The target is a DUF4375 domain-containing protein from Pseudomonadota.

Target sequence: MMLDLETWLIDTGAVVLQKLNDEGADSLSPAESGVYWMWWIDYAVRNSGSFGPLQDVGSTAISDLIAFSERTGLTRLAAWLDSAADESTFCKSYLEHFDEACSELRDVYCADVR

Starting antibody Fv, with heavy (HC) and light (LC) chains each numbered sequentially: VH: QVQLQESGPGLVKPSETLSLTCTVSGGSVSDKGLSWGWIRQPPGKGLEWIGSIIFSIITNYNPSLKSRVTISVDTSKNQFSLKMNSMTAADTAVYYCARDGLTLFRKREVGQGIAFAYWGQGTLVTVSS VL: QSALTQPPSVSGAPGQRVAISCTGSSALIGDLTAVHWYQQLPRTAPKLLIYGNDKRPSGVPDRFSGSQSGTSASLVITGLQPEDEADYFCQSTDRDTLAVVFGTGTKVTVL

Modelled complex:
């Protein structure tokens, strides 16, 4: 049974964060890096309703995930993340857009690590 | 059913290091985005968050305590621990371990943060000569 | 210094309504924040009473309700009962630092 996307990101993020901790950032595939960046954005928004938590770690997460999404044709994720320039509006509408945009990331990740 | 149990010394001398362990049963300390926290309460006073750990890796600490606190996880024993250096009489308190209620809630709201739904019984730590 | 301020005590007769305020900076209570409430009976661990401003965990009676407006949150107990005599703490997370902050605590006395 496929998990909902919030649960998928939490579970997959745990795997990626552990890999980064054990083997370093150079060990991550592009899709794994995408999960890492999305995990940080999700962590910040759900925990604080802001990008404040990204100031120390994950400070490039949004721009890096945008660049990744554009390179790989994840058009819904890229368009949604472009709207993050307006932090307040992005955070207020986060739950309305998360599933559609994050599903593109899951599809790329599942294809990559298979 | 998830249960948490604090263990450690009840008496610590001034300037020494406190070490407490929380043993988790009915669940895994490495579960899926859950936050595990330490909270203390001086006798007759309020609650003070000490720190939390997520995924056994990401720690966040109370800024007023950060310089002397370390929280860590031992996945093989299904435990997480608190180490607090340079104890003083002001650190005398009941110490609680606690877990996030994330798995009991519907989808998490924006800005919800940590809500501690599971608590240990607490252990009194007295700092005295 | 981030702080969540509560009245030190409130009281009411059985059956009455009491309200407990919790106030803080906009980083602690405001847009895109959440306030949680805990009940602590004497010599026991805190129990989660309200989460996400206004949601009750299973087993919490509906006479407990929460709300948030501006930089203030409120816990309301209607139909006050003797077993409601306890300490009550609000709690939120600082939007900038992720520090968890508990309120100063309120003792509810049932007269």

All structures and binding outcomes here are computed predictions, not measurements.

The first design is HC Gly111Asp/LC Asp96Ser. HC Gly111, in CDR-H3, makes backbone-to-backbone hydrogen bonds with target Val45 and Arg46, while LC Asp96 has no consistent contact. Built from the starting Fv, this variant is predicted to be a far weaker binder. It has no reliable pose, so the cause is uncertain, but a charged side chain may not fit where the backbones meet.

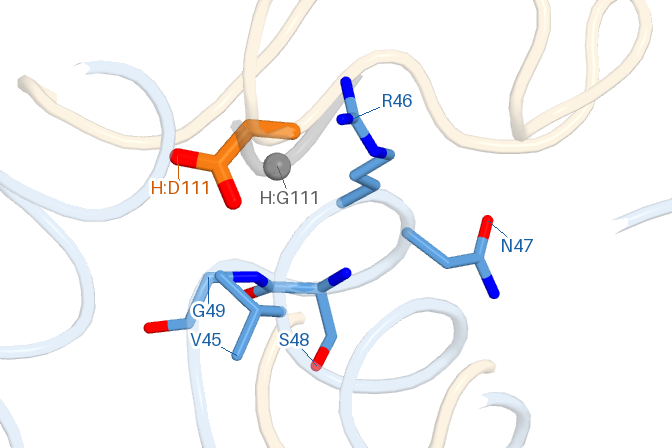
HC Gly111Asp beside target Val45 and Arg46, with the old residue gray, the new one orange and target residues blue. Only one of the repeated predictions is pictured each time, with dashes for its possible hydrogen bonds; a bond that most other predictions lack is treated as absent in the text.

LC Arg95Gly removes a CDR-L3 side chain that rests against target Ser48 and hydrogen-bonds to the backbone of Ser48 and Gly49. Adding it should leave binding about the same, so the starting Fv stays. Only a backbone hydrogen bond to target Ser50 survives, suggesting that the arginine side chain contributes little overall.

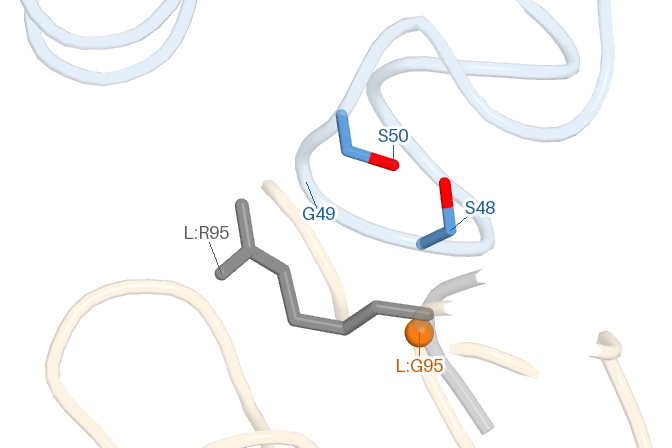
LC Arg95Gly with target Ser48, Gly49 and Ser50.

HC Gly111Ala/Gly113Lys replaces two glycines that both bond to the backbone of target Arg46. The bottom line is poorer predicted binding. HC Ala111 keeps that bond but loses target Val45, and HC Lys113 contacts target Asn47 and Ser48 instead. HC Arg108 also loses its salt bridge to target Asp42, so the added side chains probably displace the loop.

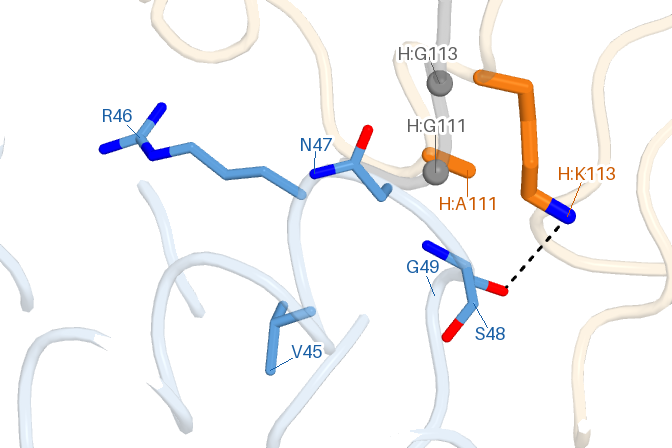
HC Gly111Ala/Gly113Lys along target Val45 to Gly49.

HC Gly113Asp changes only the second of those glycines bonded to target Arg46. Made from the starting Fv, it is computed to be much the weaker binder. No dependable pose emerges. A carboxylate may be poorly tolerated so near the target's backbone carbonyls.

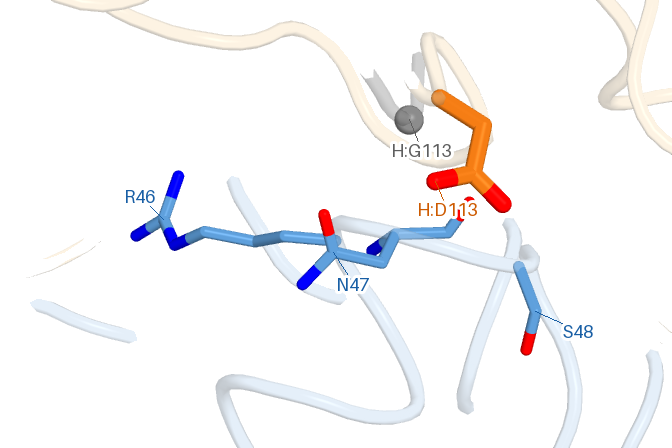
HC Gly113Asp near target Arg46, Asn47 and Ser48.

HC Val110Leu/Gly111Tyr enlarges both the glycine bonded to target Val45 and Arg46 and the valine nestled among target Val45, Cys91, Tyr94 and Leu95. Together these mutations should make binding far weaker. The complex cannot be modelled with confidence. Crowding is plausible, though this design cannot apportion the blame.

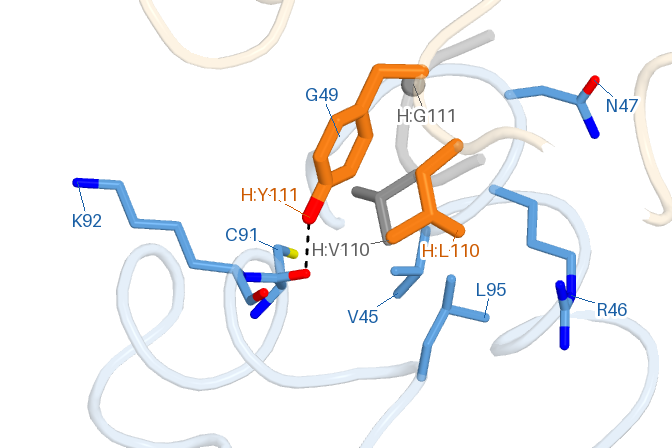
HC Val110Leu/Gly111Tyr with target Val45, Arg46, Cys91 and Leu95.

HC Lys107Asn/Gly113Tyr alters a lysine that grazes target Glu6 and a glycine bonded to target Arg46. The predicted result is poorer binding. HC Asn107 has no lasting contact, while HC Tyr113 meets target Asn47 and Ser48, as lysine did there. HC Arg108 loses its bridge to target Asp42 and HC Val110 leaves target Cys91, again suggesting a shifted loop.

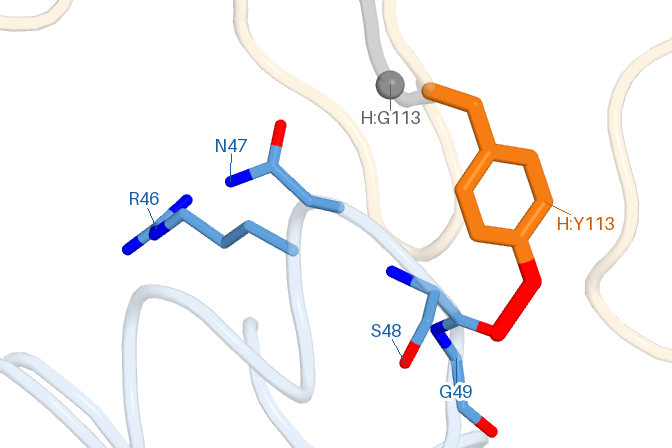
HC Gly113Tyr beside target Arg46 to Gly49.

HC Lys32Pro, in CDR-H1, replaces a lysine that lies against target Asp11 and forms a salt bridge with it. Against the starting Fv, this variant is predicted to be the stronger binder, and it becomes the best design so far. Proline touches target Ile10, Asp11 and Ala14. Its compact nonpolar ring, and perhaps a stiffer loop, appear to outweigh the lost charge pair.

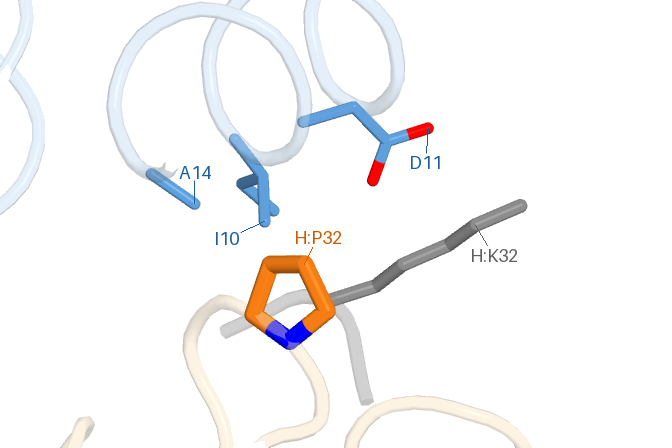
HC Lys32Pro with target Ile10, Asp11 and Ala14.

HC Leu102Lys/Gly111Leu changes a CDR-H3 leucine that skims target Glu6 and Ile10, along with the glycine bonded to target Val45 and Arg46. Adding the pair to the best design so far should weaken binding greatly. No credible pose is found. The result fits the earlier losses at HC 111, although the new charge could also contribute.

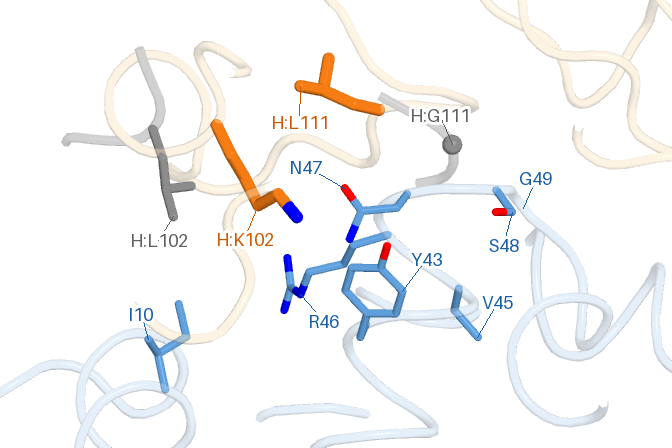
HC Leu102Lys/Gly111Leu with target Ile10, Tyr43, Val45 and Arg46.

HC Gly111Ser, on its own, puts a small side chain on that same backbone partner of target Val45 and Arg46. The bottom line is much poorer predicted binding. Serine keeps both backbone bonds, but the bridge from HC Arg108 to target Asp42 disappears. The contacts only partly explain so large a loss, and the loop may need a backbone shape that favors glycine.

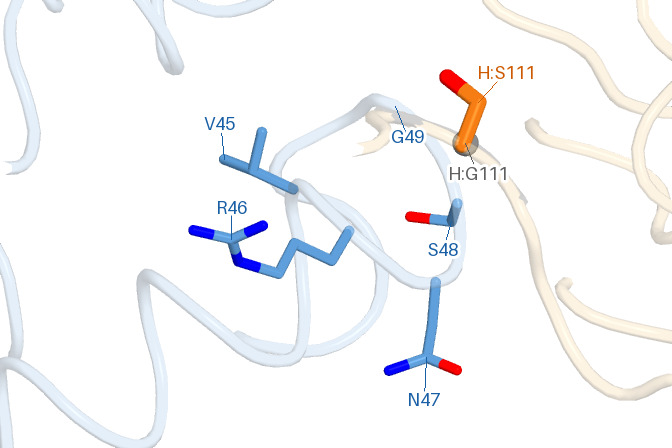
HC Gly111Ser along target Val45 to Gly49.

HC Val110Lys introduces a charge where valine meets target Val45, Cys91, Tyr94 and Leu95. Built from the best design so far, it is modelled as a far weaker binder. It yields no trustworthy pose, probably because burying lysine in this largely nonpolar patch is costly.

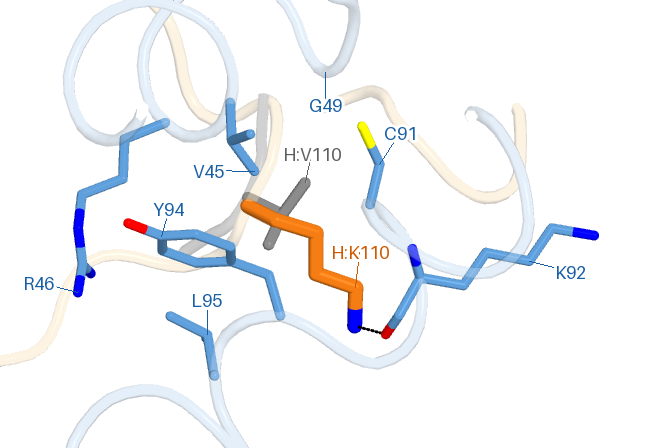
HC Val110Lys among target Val45, Cys91, Tyr94 and Leu95.

HC Ile54Leu/LC Arg95Lys changes a CDR-H2 isoleucine touching target Tyr43 and the arginine bonded to the backbone of target Ser48 and Gly49. These mutations should make binding tighter, and both are carried forward. HC Leu54 reaches target Trp39 as well as Tyr43, while LC Lys95 rests on target Ser48. LC Leu32 gains target Gly49 and LC Leu98 gains target Tyr43 and Asn47, though HC Ile57 leaves target Asn21. Better packing is the likely reason, but neither mutation can be credited alone.

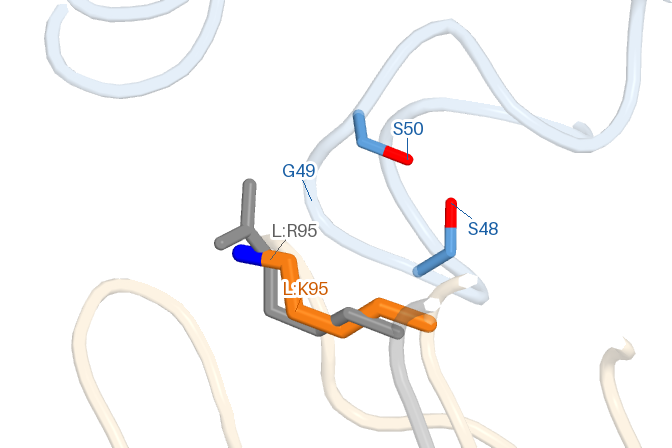
LC Arg95Lys with target Ser48, Gly49 and Ser50.

HC Phe55Asn swaps a CDR-H2 ring lying against target Ala14 for a small amide. The predicted result is improved binding, making this the best design so far. Asparagine only brushes target Ala14, Leu17 and Trp39. HC Ile57 regains target Asn21, and HC Pro32 loses target Ala14. These contacts do not clearly explain the gain, though less bulk may let the loop settle.

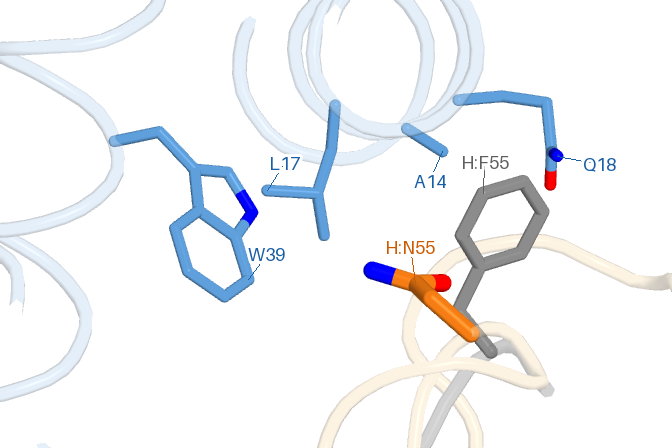
HC Phe55Asn near target Ala14, Leu17, Gln18 and Trp39.

HC Asn55Gly/Glu109Ser removes that lightly contacting amide and shortens a CDR-H3 glutamate that grazes target Arg46 and Leu95. Compared with the best design so far, this is expected to be a far weaker binder. HC Ser109 keeps the same faint contacts, while HC Gly55 holds none. HC Pro32 moves from target Ile10 and Asp11 to Leu17, and HC Leu54 from target Trp39 to Trp40. Glycine may loosen CDR-H2, but its effect is not isolated.

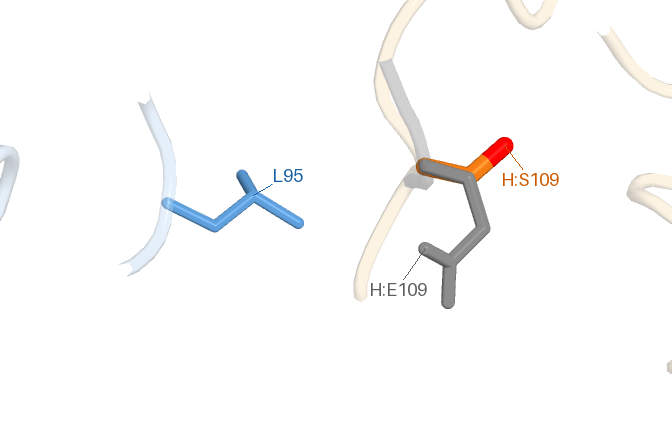
HC Glu109Ser beside target Leu95.

HC Glu109Gln neutralizes the same glutamate at the edge of target Arg46 and Leu95. It should make little difference to binding and is not kept. The marginal contacts persist, suggesting that this charge matters little.

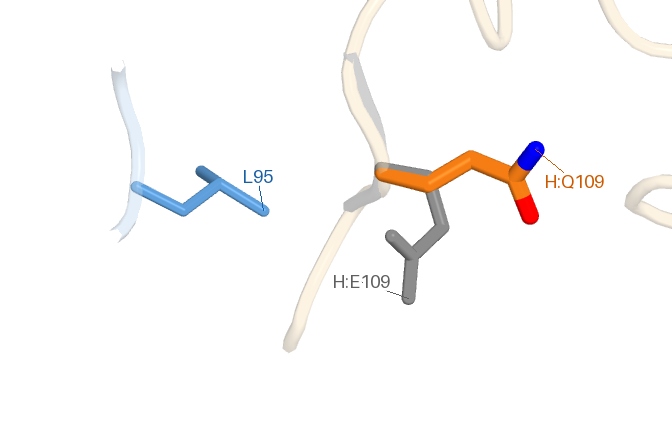
HC Glu109Gln beside target Leu95.

HC Val110Leu, now alone, lengthens the side chain touching target Val45, Cys91 and Leu95. The bottom line is poorer computed binding. Leucine trades target Cys91 for Arg46 and Tyr94, and HC Arg108, Gly111 and Gly113 each lose a backbone hydrogen bond. The extra bulk probably props CDR-H3 away from the target.

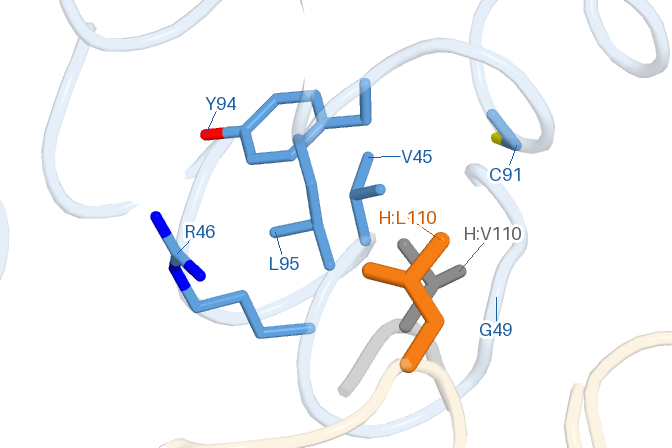
HC Val110Leu among target Val45, Arg46, Cys91, Tyr94 and Leu95.

HC Ile57Gln puts a polar group where isoleucine lies along target Leu17, Gln18 and Asn21. Made from the best design so far, it is predicted to be the weaker binder. Glutamine only just reaches target Asn21, HC Pro32 slides from target Ile10 and Asp11 to Ala14, Leu17 and Gln18, and HC Leu54 loses target Trp39. Isoleucine seems to help position both loops on this helix.

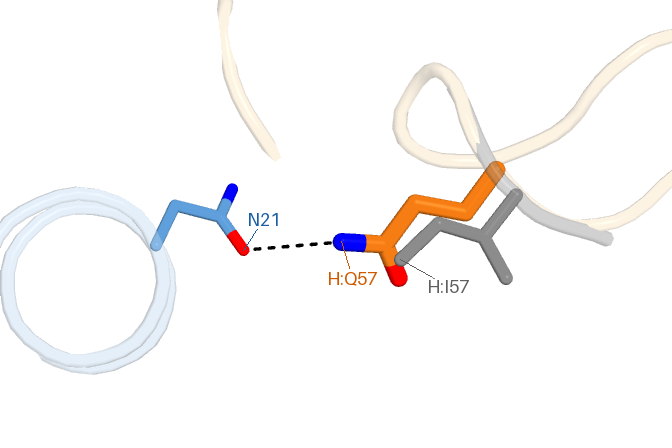
HC Ile57Gln near target Asn21, with the old binder overlaid on the new pose.

HC Leu54Pro replaces the leucine spanning target Trp39 and Tyr43. Adding it should make binding far weaker. Proline scarcely reaches target Tyr43, which HC Ile58 now contacts. HC Ile57 loses target Gln18 and Asn21, and HC Arg108 loses its bridge to target Asp42. Shorter reach and a constrained backbone may both be responsible.

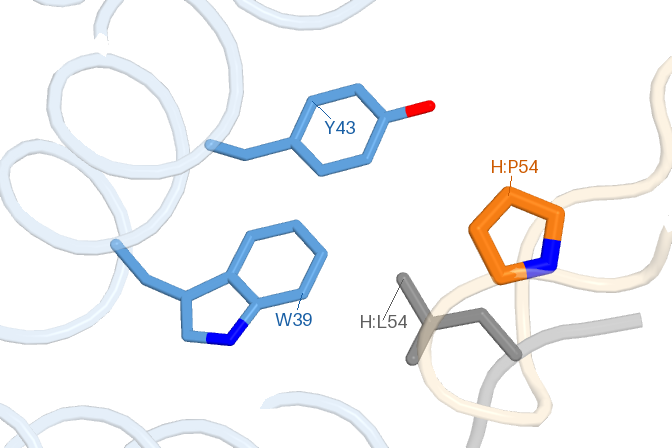
HC Leu54Pro with target Trp39 and Tyr43.

The best design overall carries HC Lys32Pro/Ile54Leu/Phe55Asn and LC Arg95Lys. Its interface is modelled with confidence, and its predicted binding is far better than that of the starting Fv.

Final sequences: VH: QVQLQESGPGLVKPSETLSLTCTVSGGSVSDPGLSWGWIRQPPGKGLEWIGSILNSIITNYNPSLKSRVTISVDTSKNQFSLKMNSMTAADTAVYYCARDGLTLFRKREVGQGIAFAYWGQGTLVTVSS VL: QSALTQPPSVSGAPGQRVAISCTGSSALIGDLTAVHWYQQLPRTAPKLLIYGNDKRPSGVPDRFSGSQSGTSASLVITGLQPEDEADYFCQSTDKDTLAVVFGTGTKVTVL

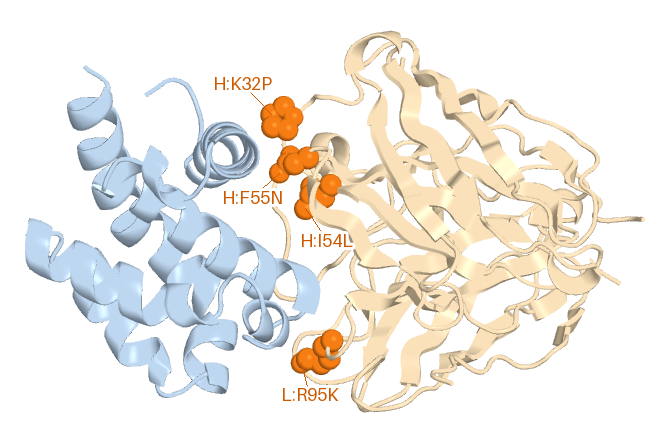
The final complex, with the target pale blue, the binder pale orange and side chains that differ from the start as orange spheres.

The predictions favor a CDR-H3 whose backbone, at HC 111 to 113, hydrogen-bonds closely to target Val45 and Arg46. Keep glycine at HC 111 and 113, since every design replacing either fared worse. Keep the compact, nonpolar HC Val110 against target Val45, Cys91 and Leu95, avoiding added bulk or charge. HC Arg108 was never mutated, but it bridges to target Glu6 and Asp42 in the final model, and several poorer designs lose the Asp42 bridge.

Elsewhere, the predictions favor modest nonpolar side chains: HC Pro32 on target Ile10 and Asp11, HC Leu54 on target Trp39 and Tyr43, and HC Ile57 on target Leu17, Gln18 and Asn21. Asparagine is preferred to phenylalanine at HC 55. HC Ile58, LC Leu32 and LC Leu98 add packing and HC Asn60 bonds to target Tyr43, but all four are untested. The charges at HC 109 and LC 95 appear dispensable. Avoid proline at HC 54, glutamine at HC 57 and, less certainly, glycine at HC 55.